The target is HxsD, a His-Xaa-Ser system protein from Chitinophagaceae, and the binder is an antibody Fv, a VH paired with a VL. The site poses a mixed chemical problem. Apolar and aromatic target residues (Phe5, Tyr22, Tyr27, Tyr29, Leu80, Phe81) offer surface for greasy contacts, but acidic Asp2, Asp4 and Glu6 lie among them, and a binder must answer their charge as well. Every structure and every verdict on binding given here is computed; none has been measured.

Target sequence: MDTDFEITLQYKGTELLLQAHYVSTGYSYKINVEINGRIISFEPDEERNFRALLNEEDLAARDSIDKKLVEAIALQLVELFR

Starting design, the first baseline: VH: QVQLVQSGAEVKKPGSSVKVSCKASGGSIRKYQISWVRQAPGQGLEWMGWIILIYDMTNYAQKFQGRVIITADESSNTAYMELNSLKSEDTAVYYCAKGLFPFGPPDDRSPDDDEDIWGQGTMVTVSS VL: DIVLTQTPLSLPVSLGDQASISCRSSQSLLPVRFKNNYHWYLQKPGQSPKLLIYKVSNRASGVPDRFSGSGSGTDFTLKISRVEAEDLGVYFCSQPLLFRPGTFGAGTKLELK

Modelled complex:
Amino acid sequence: MDTDFEITLQYKGTELLLQAHYVSTGYSYKINVEINGRIISFEPDEERNFRALLNEEDLAARDSIDKKLVEAIALQLVELFR
Amino acid sequence: QVQLVQSGAEVKKPGSSVKVSCKASGGSIRKYQISWVRQAPGQGLEWMGWIILIYDMTNYAQKFQGRVIITADESSNTAYMELNSLKSEDTAVYYCAKGLFPFGPPDDRSPDDDEDIWGQGTMVTVSS
Amino acid sequence: DIVLTQTPLSLPVSLGDQASISCRSSQSLLPVRFKNNYHWYLQKPGQSPKLLIYKVSNRASGVPDRFSGSGSGTDFTLKISRVEAEDLGVYFCSQPLLFRPGTFGAGTKLELK
Repeated sequence: MDTDFEITLQYKGTELLLQAHYVSTGYSYKINVEINGRIISFEPDEERNFRALLNEEDLAARDSIDKKLVEAIALQLVELFR
Repeated sequence: QVQLVQSGAEVKKPGSSVKVSCKASGGSIRKYQISWVRQAPGQGLEWMGWIILIYDMTNYAQKFQGRVIITADESSNTAYMELNSLKSEDTAVYYCAKGLFPFGPPDDRSPDDDEDIWGQGTMVTVSS
Repeated sequence: DIVLTQTPLSLPVSLGDQASISCRSSQSLLPVRFKNNYHWYLQKPGQSPKLLIYKVSNRASGVPDRFSGSGSGTDFTLKISRVEAEDLGVYFCSQPLLFRPGTFGAGTKLELK
């Protein structure tokens, strides 16, 4: 079974190809997604929805993370692992 | 070394249910994906569903949604597959299989983590 | 969800022949791509399936080197360089998916002419 995979996402009229990685955290897991050279972690809740783990440096960076893209990725992860 | 031993053959009537057990020995099923796969006589392999016990997660093929229930009991190291509302086309050999990928902490490694292991199969015959 | 299309469904051979079996995945229709999650199994009569090739090209333990796997994208191939009697049976390709339903090809029966 592959723990590395590529997500295809339609976003603002273009198709994005995002590298994704499963990571075990013990009794749970997260999906690390590479976005513009950064790795953003997404963790499931008990209902298998996903939320991004963004720190202040991610939000405060000069080339700040597109929050709408992060939300679109989270929704795509929900659909892929439904 | 992990081994999977399944319960014995069963003959069932249409409309009834069957519950097949899959007992592991030589290692815990907690960190593995345990899949259920069936094979009708002379036919190919058909994936039914799986359980990952450590994440309390199940998934079922759409064809079996609403009829199949997959469970596991860590204390007895046993997985179960229950198929309800049986029909003659459910006559098949039912297999359990341990996947190649362990889930959970990386420090919980076992020599069997990299092995694909199948139970011996359980023949279920549905006839009137 | 994903369909694996296996060809041919029946492959009559003579011992010593080269054999080739193809598997094509429909995963291009899904918004997810796995590169290496293709496996090959051999099932002999009355037995459980046994793993031959995992992750496209890796031989499982005890599998002779006359078996090889290759492929890229959605097209994958199993080759047997010199068929022996013990190689007869039904071959299945498989594509398990992380946290989603897996699937199997319909099978290829390798049999004597």

Residues are numbered sequentially along each chain. In the starting model, CDR-L1 follows the target's first strand, where VL Arg33 forms a salt bridge with target Glu6. CDR-L3 meets target Leu80 and Phe81, while CDR-H2 and CDR-H3 cover the target's tyrosines.

### VH 57 and 103, VL 98 and 100

This variant combines VH methionine 57 to arginine, VH phenylalanine 103 to leucine, VL leucine 98 to phenylalanine and VL arginine 100 to leucine. Predicted affinity is about the same, so the baseline stands. In CDR-H2, Met57 lies against target Tyr29 and Arg48; Arg57 hydrogen-bonds to the backbone of target Phe81 and Arg82, but sits near the like charge of Arg48. In CDR-L3, Phe98 keeps target Tyr22 and gains Phe81 while losing Met1 and Phe5. Leu100 gives up Arg100's hydrogen bonds to the target backbone, and Leu103 in CDR-H3 makes only slight contact. Gains and losses plausibly offset one another.

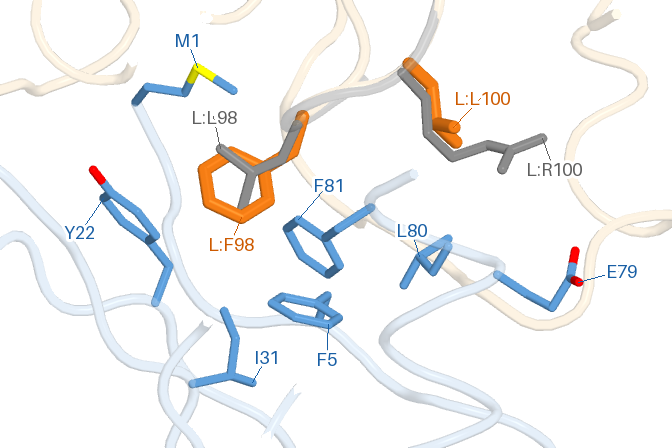
VL leucine 98 to phenylalanine and VL arginine 100 to leucine, near target Tyr22, Leu80 and Phe81 (old side chains gray, new ones orange, target blue). Only one of the repeated predictions is pictured each time, with dashes for its possible hydrogen bonds; a bond that most other predictions lack is treated as absent in the text.

### VH 102

The swap is VH proline 102 to asparagine, in CDR-H3. Predicted affinity is far lower, and the baseline is kept. Pro102 has no lasting contact with the target, and the variant yields no pose reliable enough to interpret. The contacts therefore leave the drop unexplained.

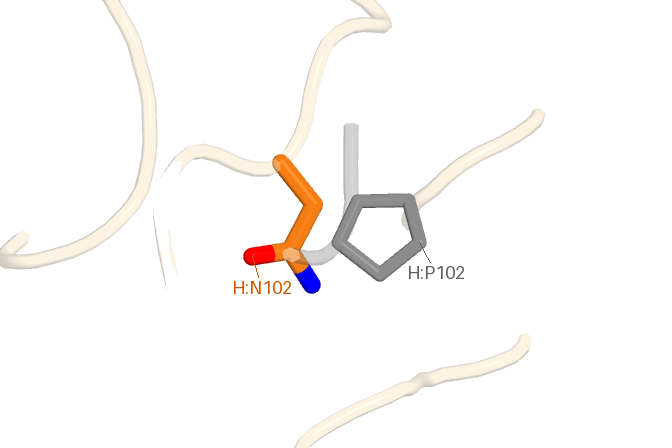
VH proline 102 to asparagine, with no target residue close enough to be drawn.

### VL 30

The swap is VL leucine 30 to glutamine, in CDR-L1. Predicted affinity is essentially unchanged, and the baseline does not move. Leu30 has no steady partner on the target, and Gln30 only grazes target Thr8. A side chain with so little to hold probably has little to lose.

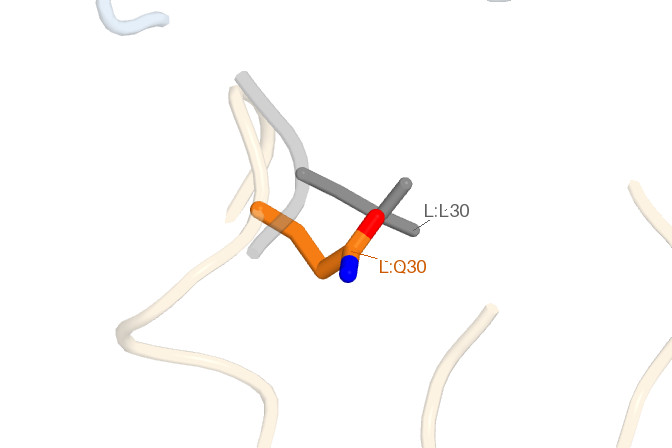
VL leucine 30 to glutamine, with no target residue close enough to be drawn.

### VL 36

The swap is VL asparagine 36 to aspartate, in CDR-L1. Predicted affinity is lower, so the baseline remains. The backbone of Asn36 hydrogen-bonds to target Asp2, and Asp36 loses that contact. Elsewhere, VH Phe101 lets go of target Thr3 and Tyr22. The likely reason is charge: the swap sets one acid beside another.

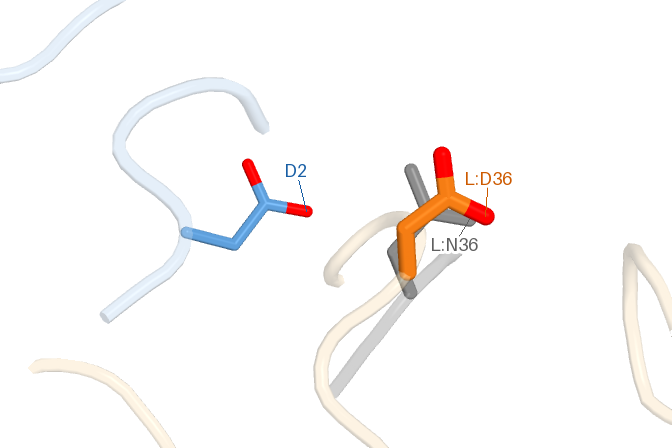
VL asparagine 36 to aspartate, beside target Asp2.

### VL 33, histidine

The swap is VL arginine 33 to histidine, in CDR-L1. Predicted affinity is far lower, and the baseline holds. Arg33 pairs with target Glu6 twice, through a backbone hydrogen bond and a salt bridge. No dependable pose emerges for His33, so its contacts cannot be read. Histidine is smaller and less reliably charged, which probably makes it a poor answer to the glutamate.

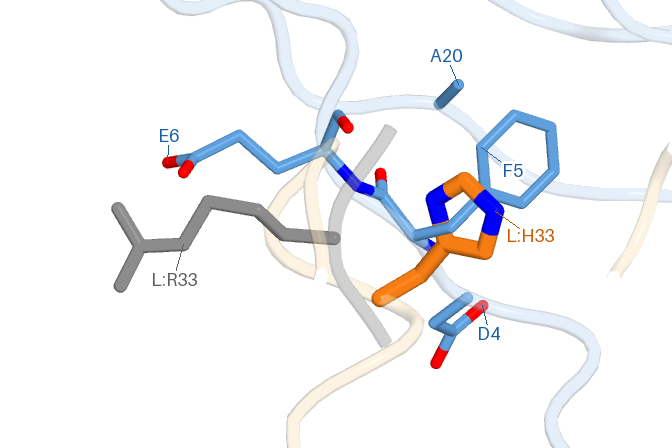
VL arginine 33 to histidine, laid onto the earlier pose near target Asp4, Phe5 and Glu6.

### VH 59, VL 34 and 37

Three swaps come together: VH asparagine 59 to serine, VL phenylalanine 34 to tyrosine and VL asparagine 37 to threonine. Predicted affinity is far lower, and the baseline is retained. Before the change, Phe34 rests on target Asp2 and Phe5, Asn37 touches Asp2, and VH Asn59 only brushes target Arg82. The variant's pose is too uncertain to show what replaces these contacts. Phe34 has the most apolar contact to lose, but the blame cannot be divided.

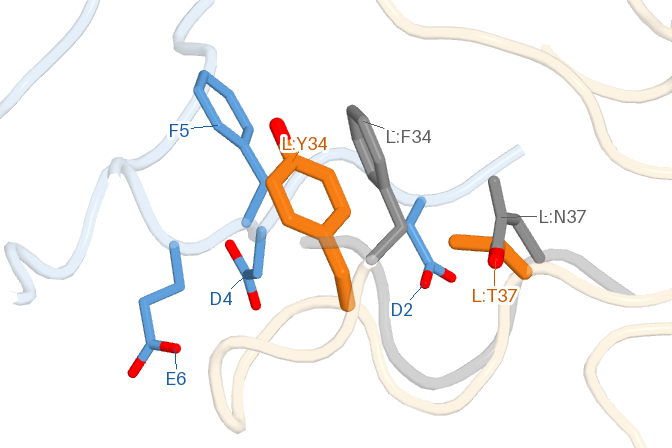
VL phenylalanine 34 to tyrosine and VL asparagine 37 to threonine, laid onto the earlier pose near target Asp2 and Phe5.

### VL 33, isoleucine

The swap is VL arginine 33 to isoleucine. Predicted affinity is far lower, and the baseline stays in place. Isoleucine carries no charge, so it cannot form the salt bridge that Arg33 makes with target Glu6. The model again fails to settle on a pose. This fits the histidine result: the position seems to need a full positive charge.

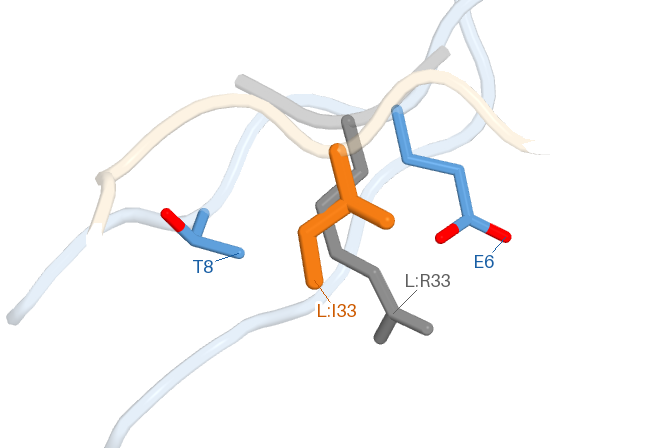
VL arginine 33 to isoleucine, near target Glu6 and Thr8.

### VH 105, VL 34 and 36

This variant joins VH proline 105 to alanine, VL phenylalanine 34 to lysine and VL asparagine 36 to tyrosine. Predicted affinity is far lower, leaving the baseline as it was. Pro105 in CDR-H3 sits on target Gly26, Phe34 covers target Asp2 and Phe5, and Asn36 holds Asp2 through its backbone. No trustworthy pose shows what becomes of them. Lysine might suit Asp2, but it gives Phe5 no aromatic partner; which swap does the harm stays open.

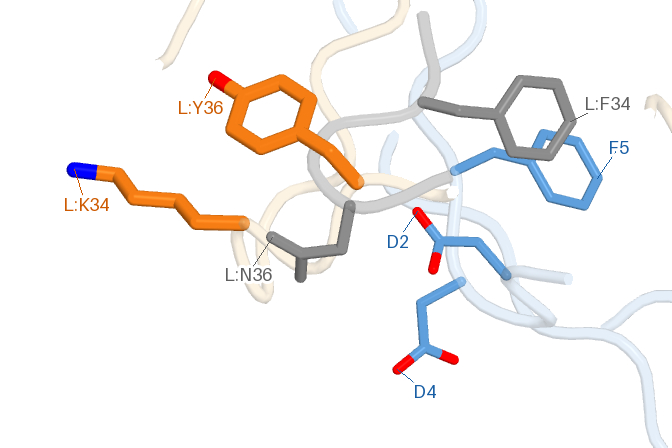
VL phenylalanine 34 to lysine and VL asparagine 36 to tyrosine, laid onto the earlier pose near target Asp2, Asp4 and Phe5.

### VH 57, VL 29, 30 and 32

Four swaps are made: VH methionine 57 to lysine, VL leucine 29 to histidine, VL leucine 30 to glutamine and VL valine 32 to isoleucine. Predicted affinity is higher, and all four enter the baseline. Val32 touches target Phe5 and Leu80; the larger Ile32 also reaches Ile7 and Phe81. Lys57 hydrogen-bonds to the backbone of target Phe81, despite lying near Arg48. His29 makes no steady contact, and Gln30 alone changed nothing earlier. The added apolar surface of Ile32 probably helps, though the swaps are not separated.

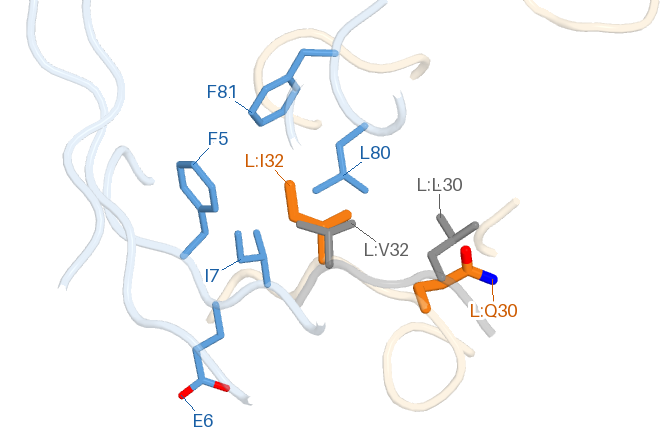
VL valine 32 to isoleucine and VL leucine 30 to glutamine, near target Phe5, Ile7, Leu80 and Phe81.

### VL 101

The swap is VL proline 101 to isoleucine, in CDR-L3. Predicted affinity is higher, and Ile101 joins the baseline. Neither proline nor isoleucine has a steady contact with the target here. The gain is credited to this swap, since it is the only one, but the contacts do not say how it arises.

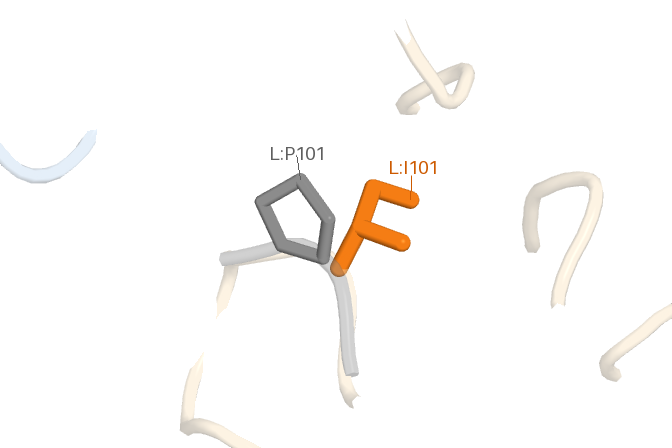
VL proline 101 to isoleucine, with no target residue close enough to be drawn.

### VH 55, VL 97 and 98

The swaps are VH tyrosine 55 to leucine, VL leucine 97 to valine and VL leucine 98 to phenylalanine. Predicted affinity is far lower, and the baseline is unchanged. Tyr55, in CDR-H2, hydrogen-bonds to target Tyr22 and to the backbone of Ser28, and covers Tyr27 and Tyr29 besides. Leu55 keeps only Ser28 and Tyr29. The salt bridge from VL Arg33 to target Glu6 also disappears. Leucine cannot replace the tyrosine's hydrogen bonds, a probable part of the loss, though three swaps share it.

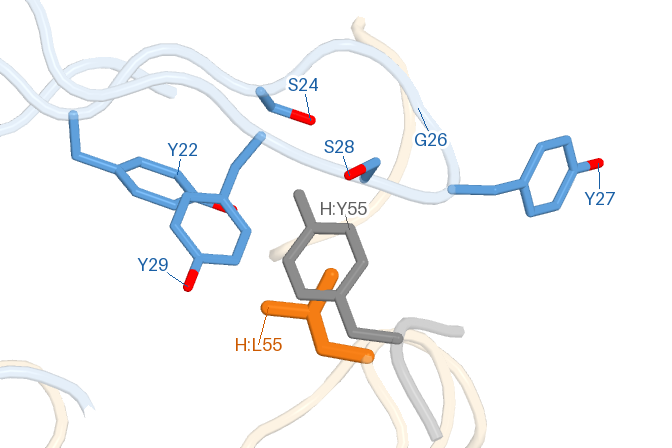
VH tyrosine 55 to leucine, near target Tyr22, Tyr27, Ser28 and Tyr29.

### VH 33, VL 55, 98 and 100

Here VH glutamine 33 to threonine, VL lysine 55 to threonine, VL leucine 98 to tyrosine and VL arginine 100 to lysine are combined. Predicted affinity is far lower, and the baseline persists. Tyr98 keeps target Tyr22 but loses Met1 and Phe5. Lys100 still hydrogen-bonds to the backbone of target Leu80, but no longer covers Phe81. Gln33 and Lys55 give up slight contacts with Met1. Thinner apolar contact may contribute, without singling out any swap.

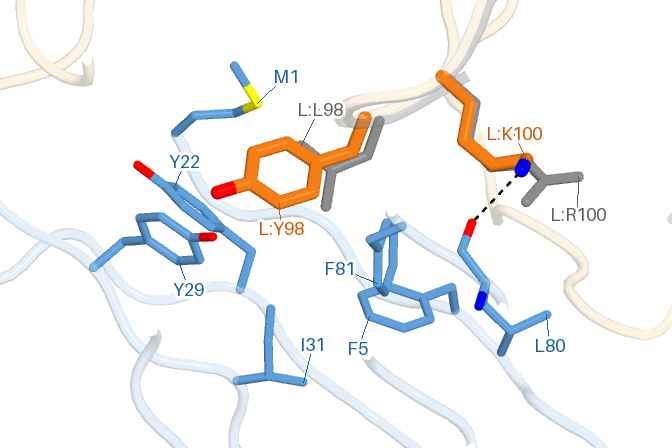
VL leucine 98 to tyrosine and VL arginine 100 to lysine, near target Met1, Tyr22, Leu80 and Phe81.

### VH 102, VL 96 and 97

This variant brings VH proline 102 to asparagine, VL proline 96 to leucine and VL leucine 97 to glutamine. Predicted affinity is higher, and all three swaps are carried forward. Leu96 now rests on target Met1, which Pro96 does not reach; an apolar side chain suits that methionine. Gln97 touches Met1 as lightly as Leu97 did. VL Arg33 also gains a hydrogen bond to target Thr8. Asn102 still has no steady contact, and its large penalty in the starting design does not recur in this company.

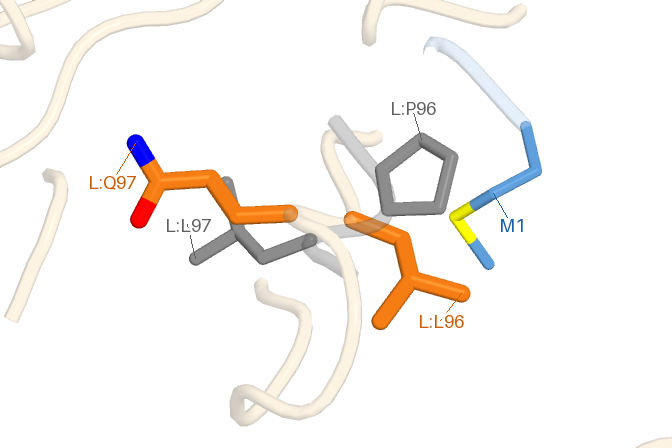
VL proline 96 to leucine and VL leucine 97 to glutamine, near target Met1.

### VH 101 and 103, VL 96 and 99

The swaps are VH phenylalanine 101 to isoleucine, VH phenylalanine 103 to tyrosine, VL leucine 96 to isoleucine and VL phenylalanine 99 to tryptophan. Predicted affinity is far lower, so the baseline survives. Ile101 keeps target Met1 but drops Thr3 and Tyr22, and Ile96 loses Met1. Trp99 gains a hydrogen bond to the backbone of target Phe81 yet leaves Tyr22. Tyr103 adds contact with Tyr22. The lost apolar contacts probably outweigh the gains, but the swaps cannot be ranked.

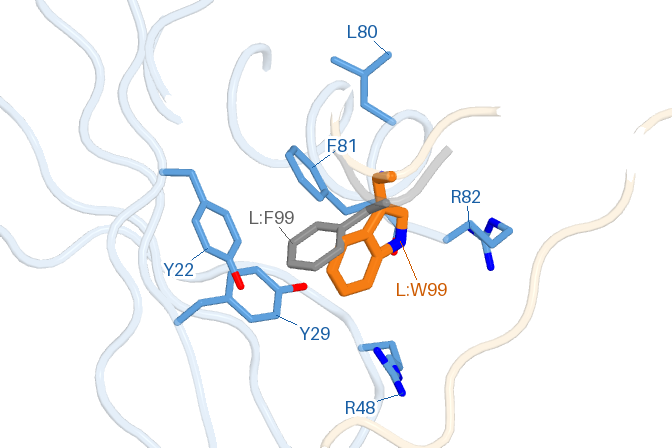
VL phenylalanine 99 to tryptophan, near target Tyr22, Tyr29, Leu80 and Phe81.

### VH 54, VL 36, 99 and 100

The swaps are VH isoleucine 54 to arginine, VL asparagine 36 to lysine, VL phenylalanine 99 to tyrosine and VL arginine 100 to lysine. Predicted affinity is far lower, and the baseline is not replaced. Arg54 only skims target Tyr27, where Ile54 sits firmly. Tyr99 gains a hydrogen bond to target Tyr22 but loses Tyr29, and Lys100 loses its hydrogen bond to the backbone of Leu80. Lys36 keeps its backbone hydrogen bond to Asp2, so that link alone does not secure the complex. The shared loss has no single clear source.

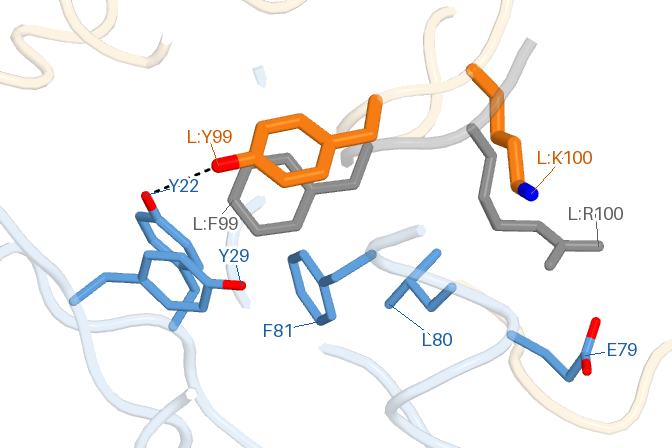
VL phenylalanine 99 to tyrosine and VL arginine 100 to lysine, near target Tyr22, Tyr29, Leu80 and Phe81.

### The best design

The best design is the variant that brought in VH Asn102, VL Leu96 and VL Gln97. It also carries VH Lys57 and VL His29, Gln30, Ile32 and Ile101. Its predicted affinity is far higher than that of the starting design.

Final design: VH: QVQLVQSGAEVKKPGSSVKVSCKASGGSIRKYQISWVRQAPGQGLEWMGWIILIYDKTNYAQKFQGRVIITADESSNTAYMELNSLKSEDTAVYYCAKGLFNFGPPDDRSPDDDEDIWGQGTMVTVSS VL: DIVLTQTPLSLPVSLGDQASISCRSSQSHQPIRFKNNYHWYLQKPGQSPKLLIYKVSNRASGVPDRFSGSGSGTDFTLKISRVEAEDLGVYFCSQLQLFRIGTFGAGTKLELK

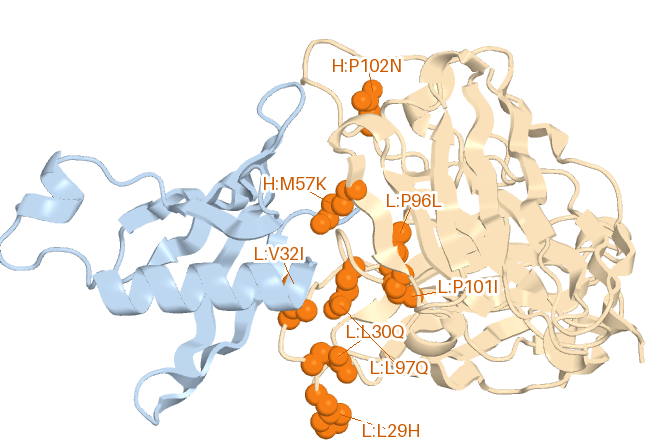
The whole final complex, with the target pale blue, the binder pale orange and the side chains that differ from the start shown as orange spheres.

### What this target wants from a binder

The predictions favor a positive charge opposite target Glu6. VL Arg33 is the clearest requirement, since histidine and isoleucine each fail there alone. Next to target Asp2, VL 36 should not be acidic; asparagine serves, while tyrosine and lysine appear only in failing combinations.

Around target Phe5, Leu80 and Phe81, the predictions favor apolar bulk: isoleucine at VL 32 and phenylalanine at VL 34 and 99, although none of these is tested alone. Leucine at VL 96 suits target Met1, with the same caution. VH Tyr55 offers both an aromatic face and hydrogen bonds to the target's tyrosine-rich surface, and replacing it is risky.

Some positions stay ambiguous. VL 98 accepts phenylalanine in one combination but not in another, and VL 100 tolerates leucine once, while lysine appears only in losing groups. VH 102 depends on its surroundings. VL Ile101 helps without visible contact, a reminder that contacts do not explain everything. Above all, the predictions advise against removing the charge at VL 33, adding an acid beside Asp2, or changing several contact residues at once.